# Minibinder against a GIY-YIG nuclease family protein from Alcaligenaceae

## Starting design and how it sat

The target was a GIY-YIG nuclease family protein from Alcaligenaceae, and the sequence used may be one domain of it. GIY-YIG domains are best known from enzymes that cut DNA. The binder was a 74-residue minibinder built from helices joined by short loops.

Target sequence: MNYYPHQATDFTPGVKVSRLPVVYVLSTADMAFIKIGRTVSIKQRLINIQSGCPFDLSLWLTIRTPKPAEVERAAQCLLAHCCTRGEWFEPEGKDLDLISAFFQATNLNVREAARALL

Starting binder sequence: MEELFEAIKSFDMEKIKKIAEEFIENGGKSKESLKQFMEDLMDFVDDDMSDEEVIAFLLVFAILKQGLKELSSQ

The binder lay across a mostly helical face of the target. Its helix 4 supplied most of the contacts. L59 and I63 on that helix met the target's L78, with L59 also touching A74. L58 and A62 reached the target's F102, and F61 and K65 met L117. The charged residues sat towards the edges: binder E52 paired with target K67, and binder K69 with target D97. Helix 2 added M13, against the target's R73, A74 and C77, and K17, which hydrogen-bonded to the target. Helix 3 and the loop after it covered the target's V110, R111, A114, L117 and L118.

The structures and the binding outcomes on this page are all computed; they are plausible, but nothing here was measured.

Each step below made one replacement in the template, meaning the best design so far. A replacement entered the template only if it was predicted to bind better; otherwise the template stayed as it was.

## V45→I

The V45→I variant was set against the template, and its predicted binding to the target was indistinguishable. V45 sat in the loop before helix 4, touching the target's V110 and R111, with its backbone hydrogen-bonded to R111. I45 kept all of this, while M42 nearby lost its contact with R111. Isoleucine is only slightly larger than valine and just as greasy, which probably explains the small effect. The template kept V45.

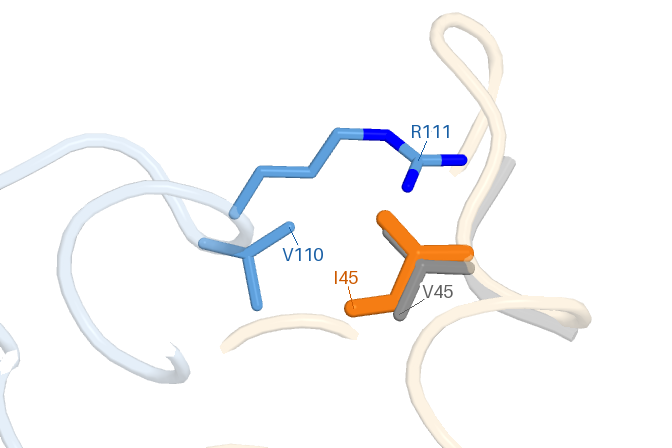
V45→I, with the old side chain in gray, the new one in orange and the target's V110 and R111 in blue. Only one of the repeated predictions is pictured each time, with dashes for its possible hydrogen bonds; only those that persist from model to model count as bonds in the text.

## E52→M

E52→M, when placed in the template, unfavorably shifted predicted binding to the target. E52, on helix 4, formed a salt bridge with the target's K67, although it also lay close to the target's E70, a like charge. With M52 the model did not settle on a reliable placement, so no new contacts can be read. Methionine has no charge to offer K67, and losing that pairing is a likely reason. E52 stayed.

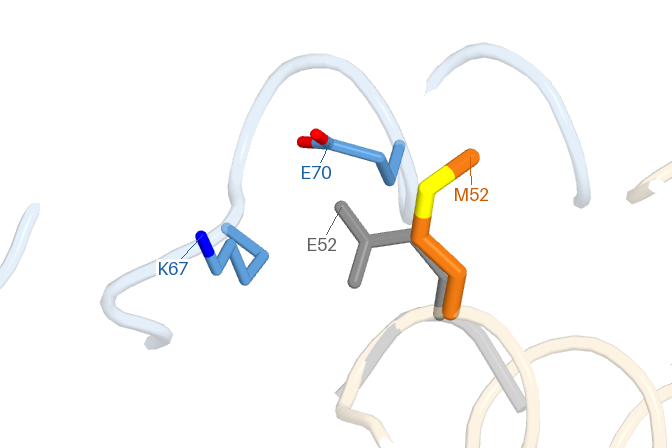
E52→M, drawn with the target's K67 and E70.

## V45→E

The complex between the target and the V45→E variant was predicted to bind as tightly as the template. This was the same loop position as in the first step, now given an acid. E45 still touched the target's V110, and it exchanged the backbone hydrogen bond to R111 for a salt bridge with that residue. One polar link to R111 seems to have stood in for another. V45 remained in the template.

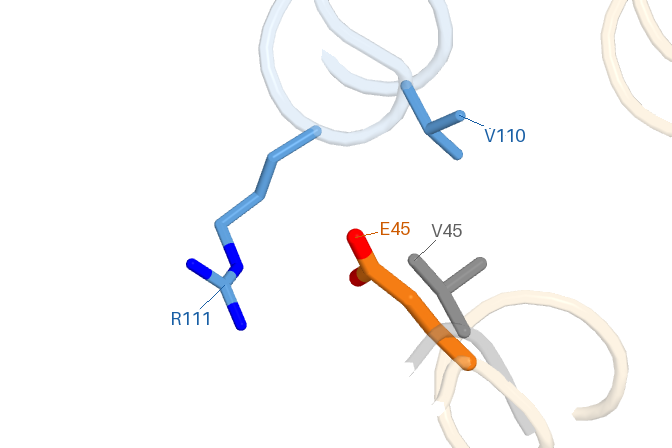
V45→E, drawn with the target's V110 and R111.

## I63→Y

Predicted binding to the target under I63→Y was impaired. I63 sat on helix 4 against the target's L78, one greasy side chain on another. Y63 was not given a dependable position by the model. Tyrosine is much bulkier than isoleucine and carries a polar hydroxyl, so it may simply have been too large for this spot. The template kept I63.

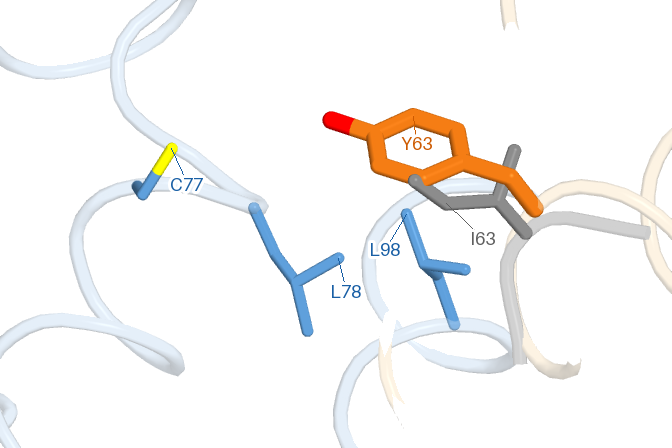
I63→Y, drawn with the target's C77, L78 and L98.

## L59→K

L59→K on the target: probable impairment, and a large one. L59, on helix 4, rested against the target's A74 and L78. The model could not place K59 with any certainty. Lysine brings a positive charge to a patch where the leucine had met only nonpolar side chains, and burying a charge there would be expected to cost a good deal. L59 was retained.

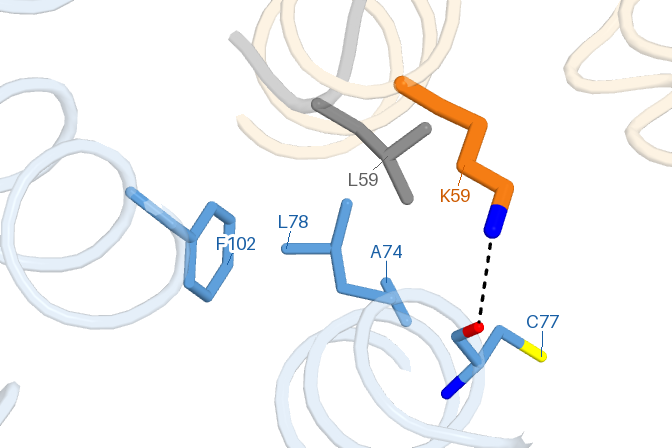
L59→K, drawn with the target's A74, C77, L78 and F102.

## K17→S

When K17→S was introduced, the complex with the target was predicted to be weaker. K17, on helix 2, had several roles: its side chain hydrogen-bonded to the backbone of the target's C77 and L78, lay against both residues, and hydrogen-bonded to H81. No trustworthy arrangement emerged for S17. Serine can form hydrogen bonds, but it is far shorter than lysine and probably could not reach the same partners. K17 stayed.

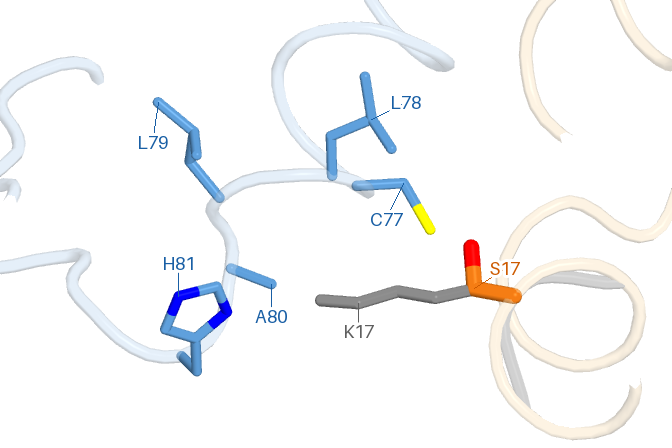
K17→S, with the variant laid onto the earlier design's pose, drawn with the target's C77, L78, L79, A80 and H81.

## D47→F

The D47→F variant was compared with the template, and the two were indistinguishable in predicted binding. D47 lay in the loop before helix 4 and made only marginal contact with the target's R111. F47 did no more. An acid gave way to a large aromatic ring, yet with so little contact before or after, there was little for the change to act on. The template kept D47.

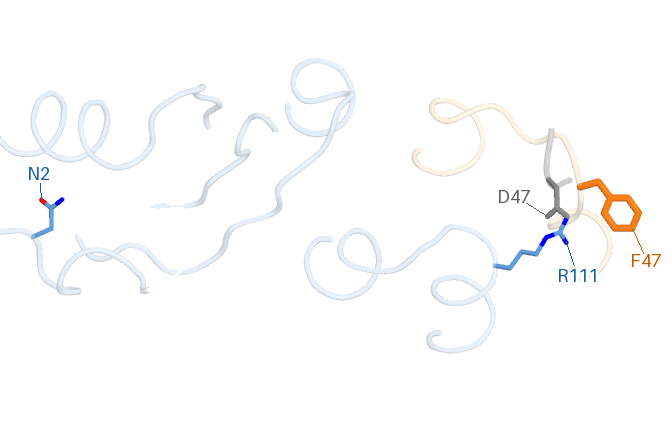
D47→F, drawn with the target's N2 and R111.

## K65→E

K65→E, when placed in the template, left predicted binding to the target where it was. K65 sat on helix 4 against the target's L117, and E65 rested on the same leucine. The charge was reversed, but leucine is uncharged, so the sign probably mattered little at this contact. K65 was kept.

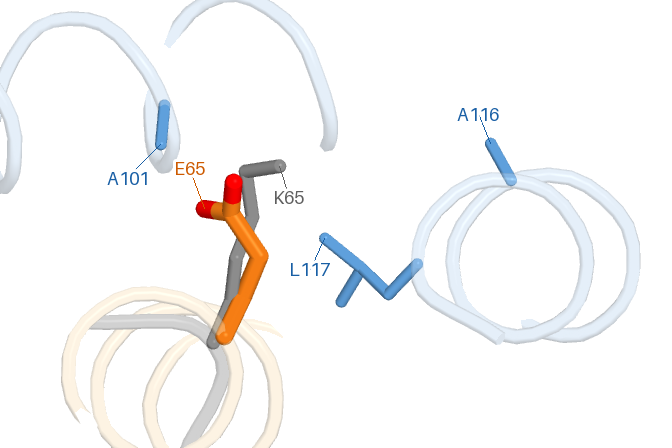
K65→E, drawn with the target's A101, A116 and L117.

## K17→R

The complex between the target and the K17→R variant was predicted to bind less tightly than the template. This step returned to the helix 2 lysine that bonded to the backbone of the target's C77 and L78 and to H81. Arginine keeps the positive charge, yet the model found no settled position for R17. Charge alone was evidently not enough in the prediction; arginine's larger head group may have fitted less well. K17 stayed in the template.

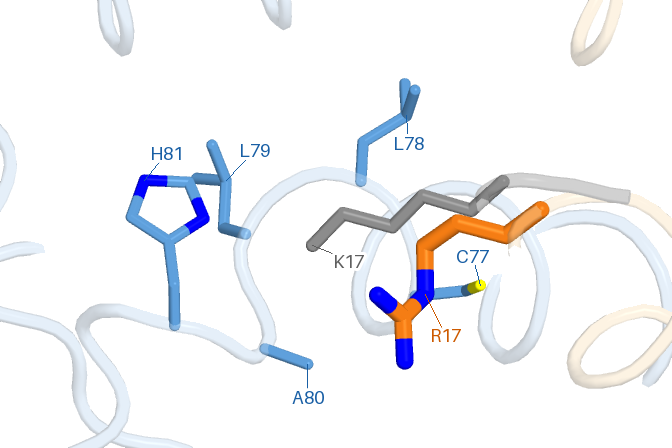
K17→R, drawn with the target's C77, L78, L79, A80 and H81.

## S50→K

Predicted binding to the target under S50→K was preserved. S50, in the loop just before helix 4, had no lasting contact with the target, and neither did K50. A longer, charged side chain that meets nothing on the target would be expected to change little. The template kept S50.

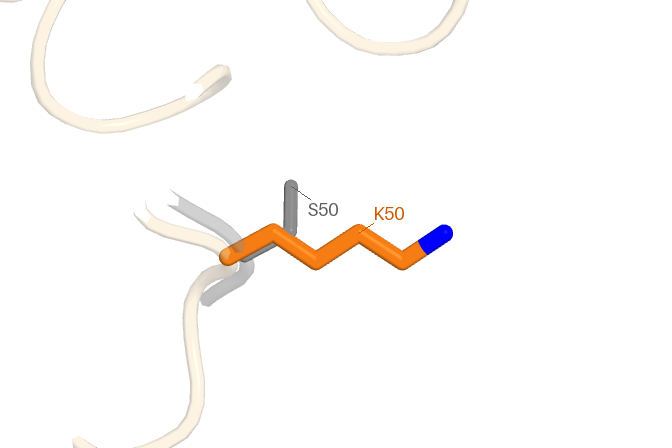
S50→K, where no target residue is close enough to be drawn.

## E70→Y

E70→Y on the target: probable wash. The residue replaced here was the binder's own E70, near the end of helix 4, not the target residue with the same name and number. It only grazed the target's K94, and Y70 made no steady contact at all. The opposite charges of the binder's glutamate and the target's lysine apparently contributed little at such a loose contact. The binder's E70 was kept.

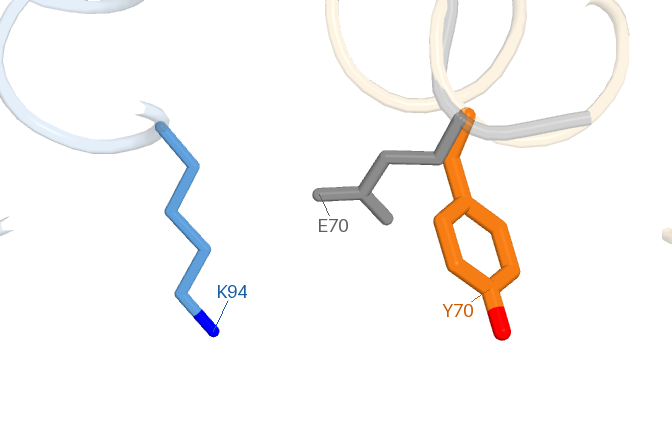
E70→Y on the binder, drawn with the target's K94.

## K17→G

When K17→G was introduced, the complex with the target was predicted to be weaker. Glycine has no side chain, so it could not supply the hydrogen bonds that K17 made to the backbone of the target's C77 and L78 and to H81, nor its packing against C77 and L78. The model gave no firm placement for G17. The loss of those side-chain contacts is the likeliest reason. K17 stayed.

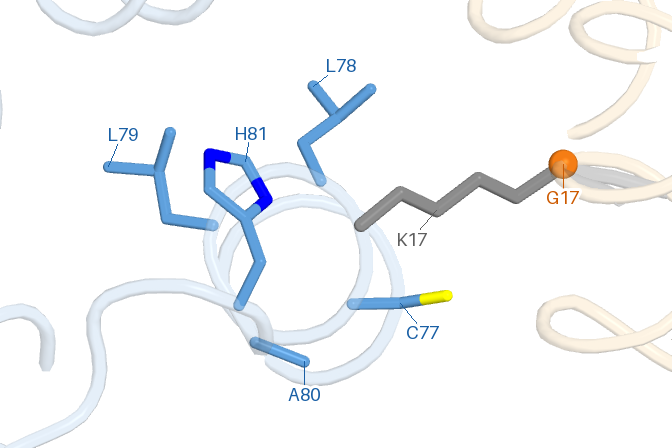
K17→G, with the variant laid onto the earlier design's pose, drawn with the target's C77, L78, L79, A80 and H81.

## D51→Q

The D51→Q variant was set against the template, and its predicted binding to the target was inferior. D51 stood at the start of helix 4, touching the target's M1 and K67. Q51 could not be positioned with confidence. Glutamine is polar but uncharged, so the negative charge near K67 was lost, which may account for the drop. D51 remained.

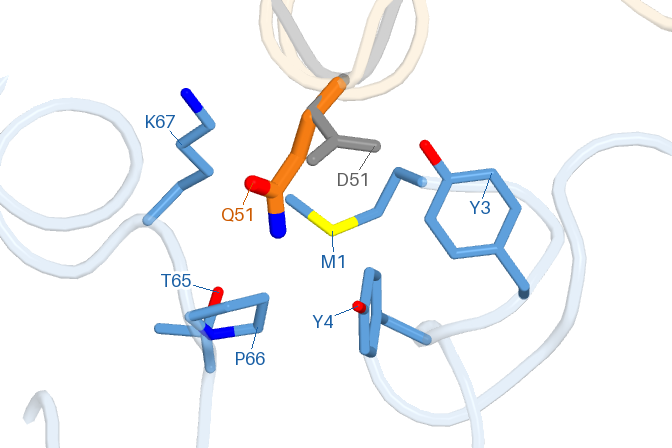
D51→Q, with the variant laid onto the earlier design's pose, drawn with the target's M1, Y3, Y4, T65, P66 and K67.

## K17→F

K17→F, when placed in the template, unfavorably shifted predicted binding to the target. Phenylalanine offers plenty of greasy surface for the target's C77 and L78, but its side chain cannot hydrogen-bond to their backbone or to H81 as lysine's did. The model reached no clear pose for F17. The missing hydrogen bonds probably outweighed any gain in nonpolar contact. K17 was retained.

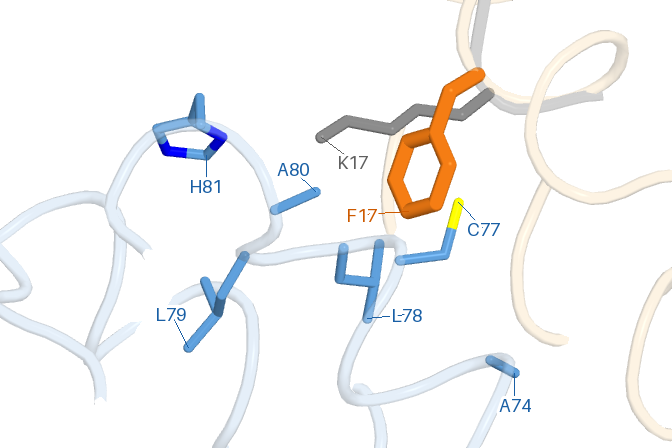
K17→F, with the variant laid onto the earlier design's pose, drawn with the target's A74, C77, L78, L79, A80 and H81.

## F11→L

The complex between the target and the F11→L variant was predicted to bind less tightly than the template. F11 sat in the loop before helix 2, with its ring against the target's E70. The placement of L11 was too uncertain to interpret. Leucine is still greasy but smaller and not aromatic, so it may have covered the target less well. The template kept F11.

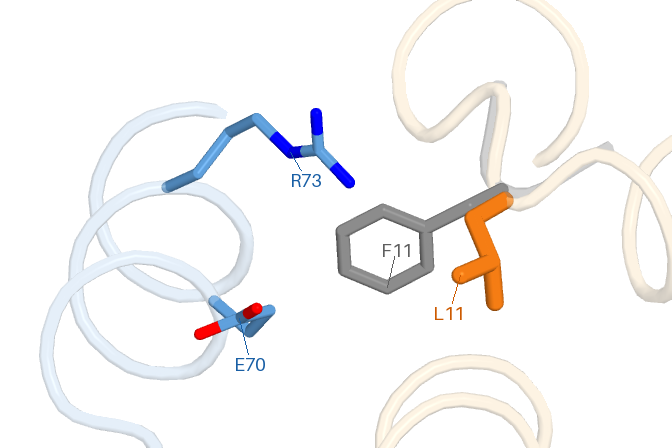
F11→L, drawn with the target's E70 and R73.

## M13→Q

Predicted binding to the target under M13→Q was impaired. M13, near the start of helix 2, lay across the target's R73, A74 and C77. Q13 had no reliable pose. Glutamine is close to methionine in length but polar, so it was probably a poorer match for the nonpolar part of this patch, around A74 and C77. M13 stayed.

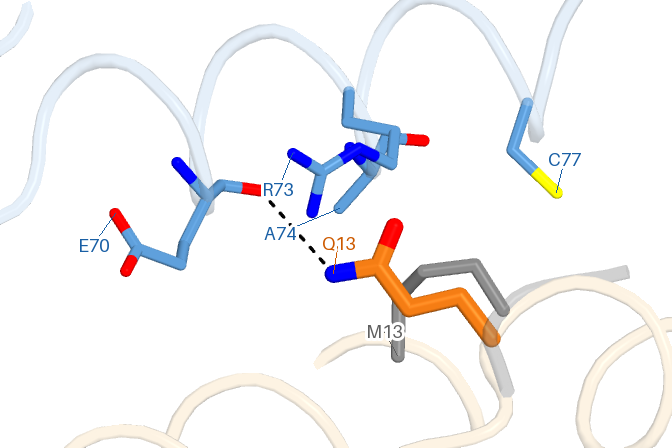
M13→Q, drawn with the target's E70, R73, A74 and C77.

## L58→A

L58→A on the target: probable improvement, and a large one. L58, on helix 4, faced the target's F102, A105 and T106, and the much smaller A58 still touched all three. Nearby, L59 gained the target's F102 but lost A74, and K17 lost its hydrogen bond to H81. Removing bulk may have relieved crowding here, although the contacts alone do not account for so large a gain. A58 was carried forward into the template.

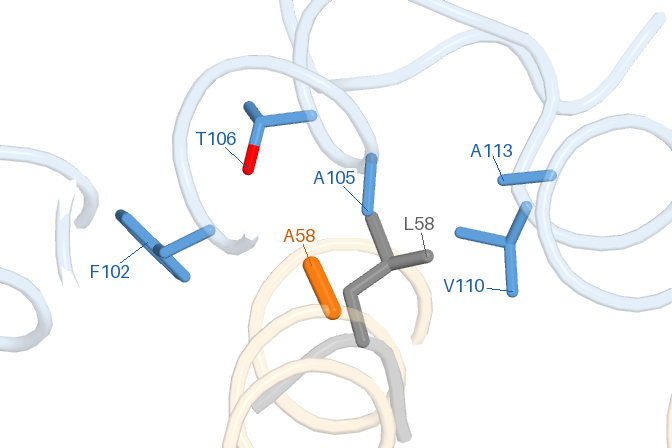
L58→A, drawn with the target's F102, A105, T106, V110 and A113.

## V45→I, with A58 in place

When V45→I was introduced into the new template, the complex with the target was predicted to be no different. V45 now touched the target's R111 and kept its backbone hydrogen bond to it. I45 touched V110 instead. Elsewhere, M42 gained the target's L118, and Q66 lost K94. These small exchanges seem to have balanced out, as might be expected for two side chains so alike. V45 stayed.

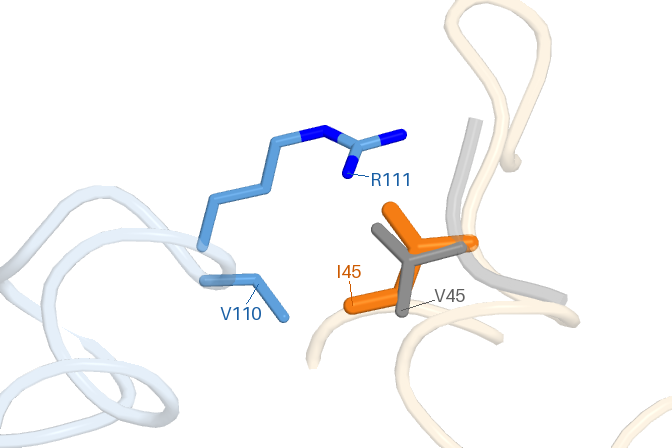
V45→I in the template carrying A58, drawn with the target's V110 and R111.

## M13→P

The M13→P variant was set against the template, and its predicted binding to the target was superior. In this template M13 touched the target's A74 and C77. P13 touched both and R73 as well, and K17 regained its hydrogen bond to H81. Proline is nonpolar and rigid, and it is often tolerated near the start of a helix, where this residue sits; that may have helped hold the region in place. P13 joined A58 in the template.

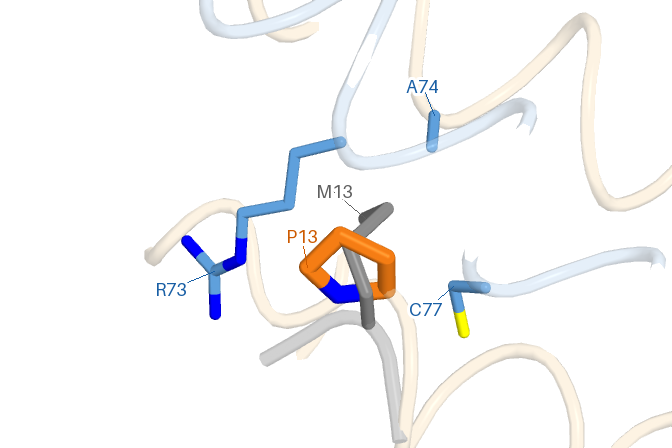
M13→P, drawn with the target's R73, A74 and C77.

## Final design

The best design carried two replacements, L58→A and M13→P, and was predicted to bind far better than the starting design. Its modelled interface was confident. K17 held all its original hydrogen bonds, L59 touched the target's A74, L78 and F102, and the salt bridges from binder E52 to target K67 and from binder K69 to target D97 were present. Binder E14 also paired with target R73.

Final binder sequence: MEELFEAIKSFDPEKIKKIAEEFIENGGKSKESLKQFMEDLMDFVDDDMSDEEVIAFALVFAILKQGLKELSSQ

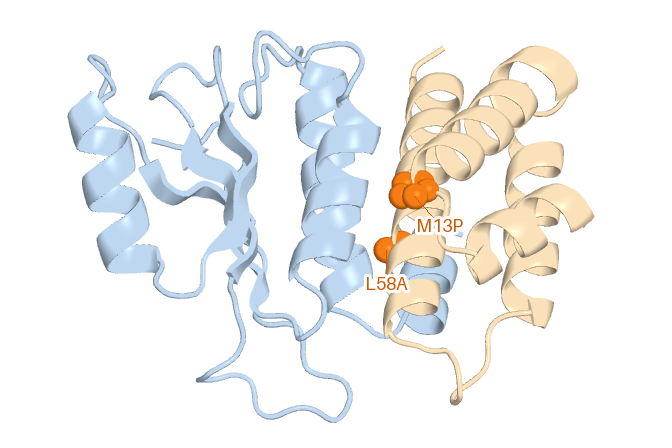
The whole final complex, with the target in pale blue, the binder in pale orange and the side chains that differ from the start as orange spheres.

## What this target wants from a binder

The predictions favored a nonpolar core on helix 4. Position 59 called for a greasy side chain against the target's A74, L78 and F102, and a lysine there was the most damaging kind of change seen. Position 63 favored isoleucine over the bulkier tyrosine beside L78. Position 58 favored alanine over leucine near F102, A105 and T106, so more bulk was not always better. No other small residue was tried there.

On helix 2, position 17 favored lysine specifically. Serine, arginine, glycine and phenylalanine all looked worse, which suggests that length, hydrogen bonding and fit mattered together at the target's C77, L78 and H81. Position 13 favored a nonpolar residue: proline looked better than methionine, and glutamine worse, though glutamine was tested before A58 was in place. Position 11 favored phenylalanine over leucine beside the target's E70.

Near the target's K67, the predictions favored keeping acids at positions 51 and 52, since neutral replacements at either looked worse. The binder's K69, opposite the target's D97, fits the same idea of matching opposite charges, but it was never varied.

Other positions looked forgiving. Position 45 accepted valine, isoleucine or glutamate near the target's V110 and R111, and position 65 accepted either charge against L117. The single replacements at positions 47, 50 and 70, where contact was faint or absent, changed little. The predictions therefore favor spending effort on the helix 2 and helix 4 contacts, and avoiding charge in the greasy center, excess bulk at positions 58 and 63, and the loss of K17 or of the acids facing K67.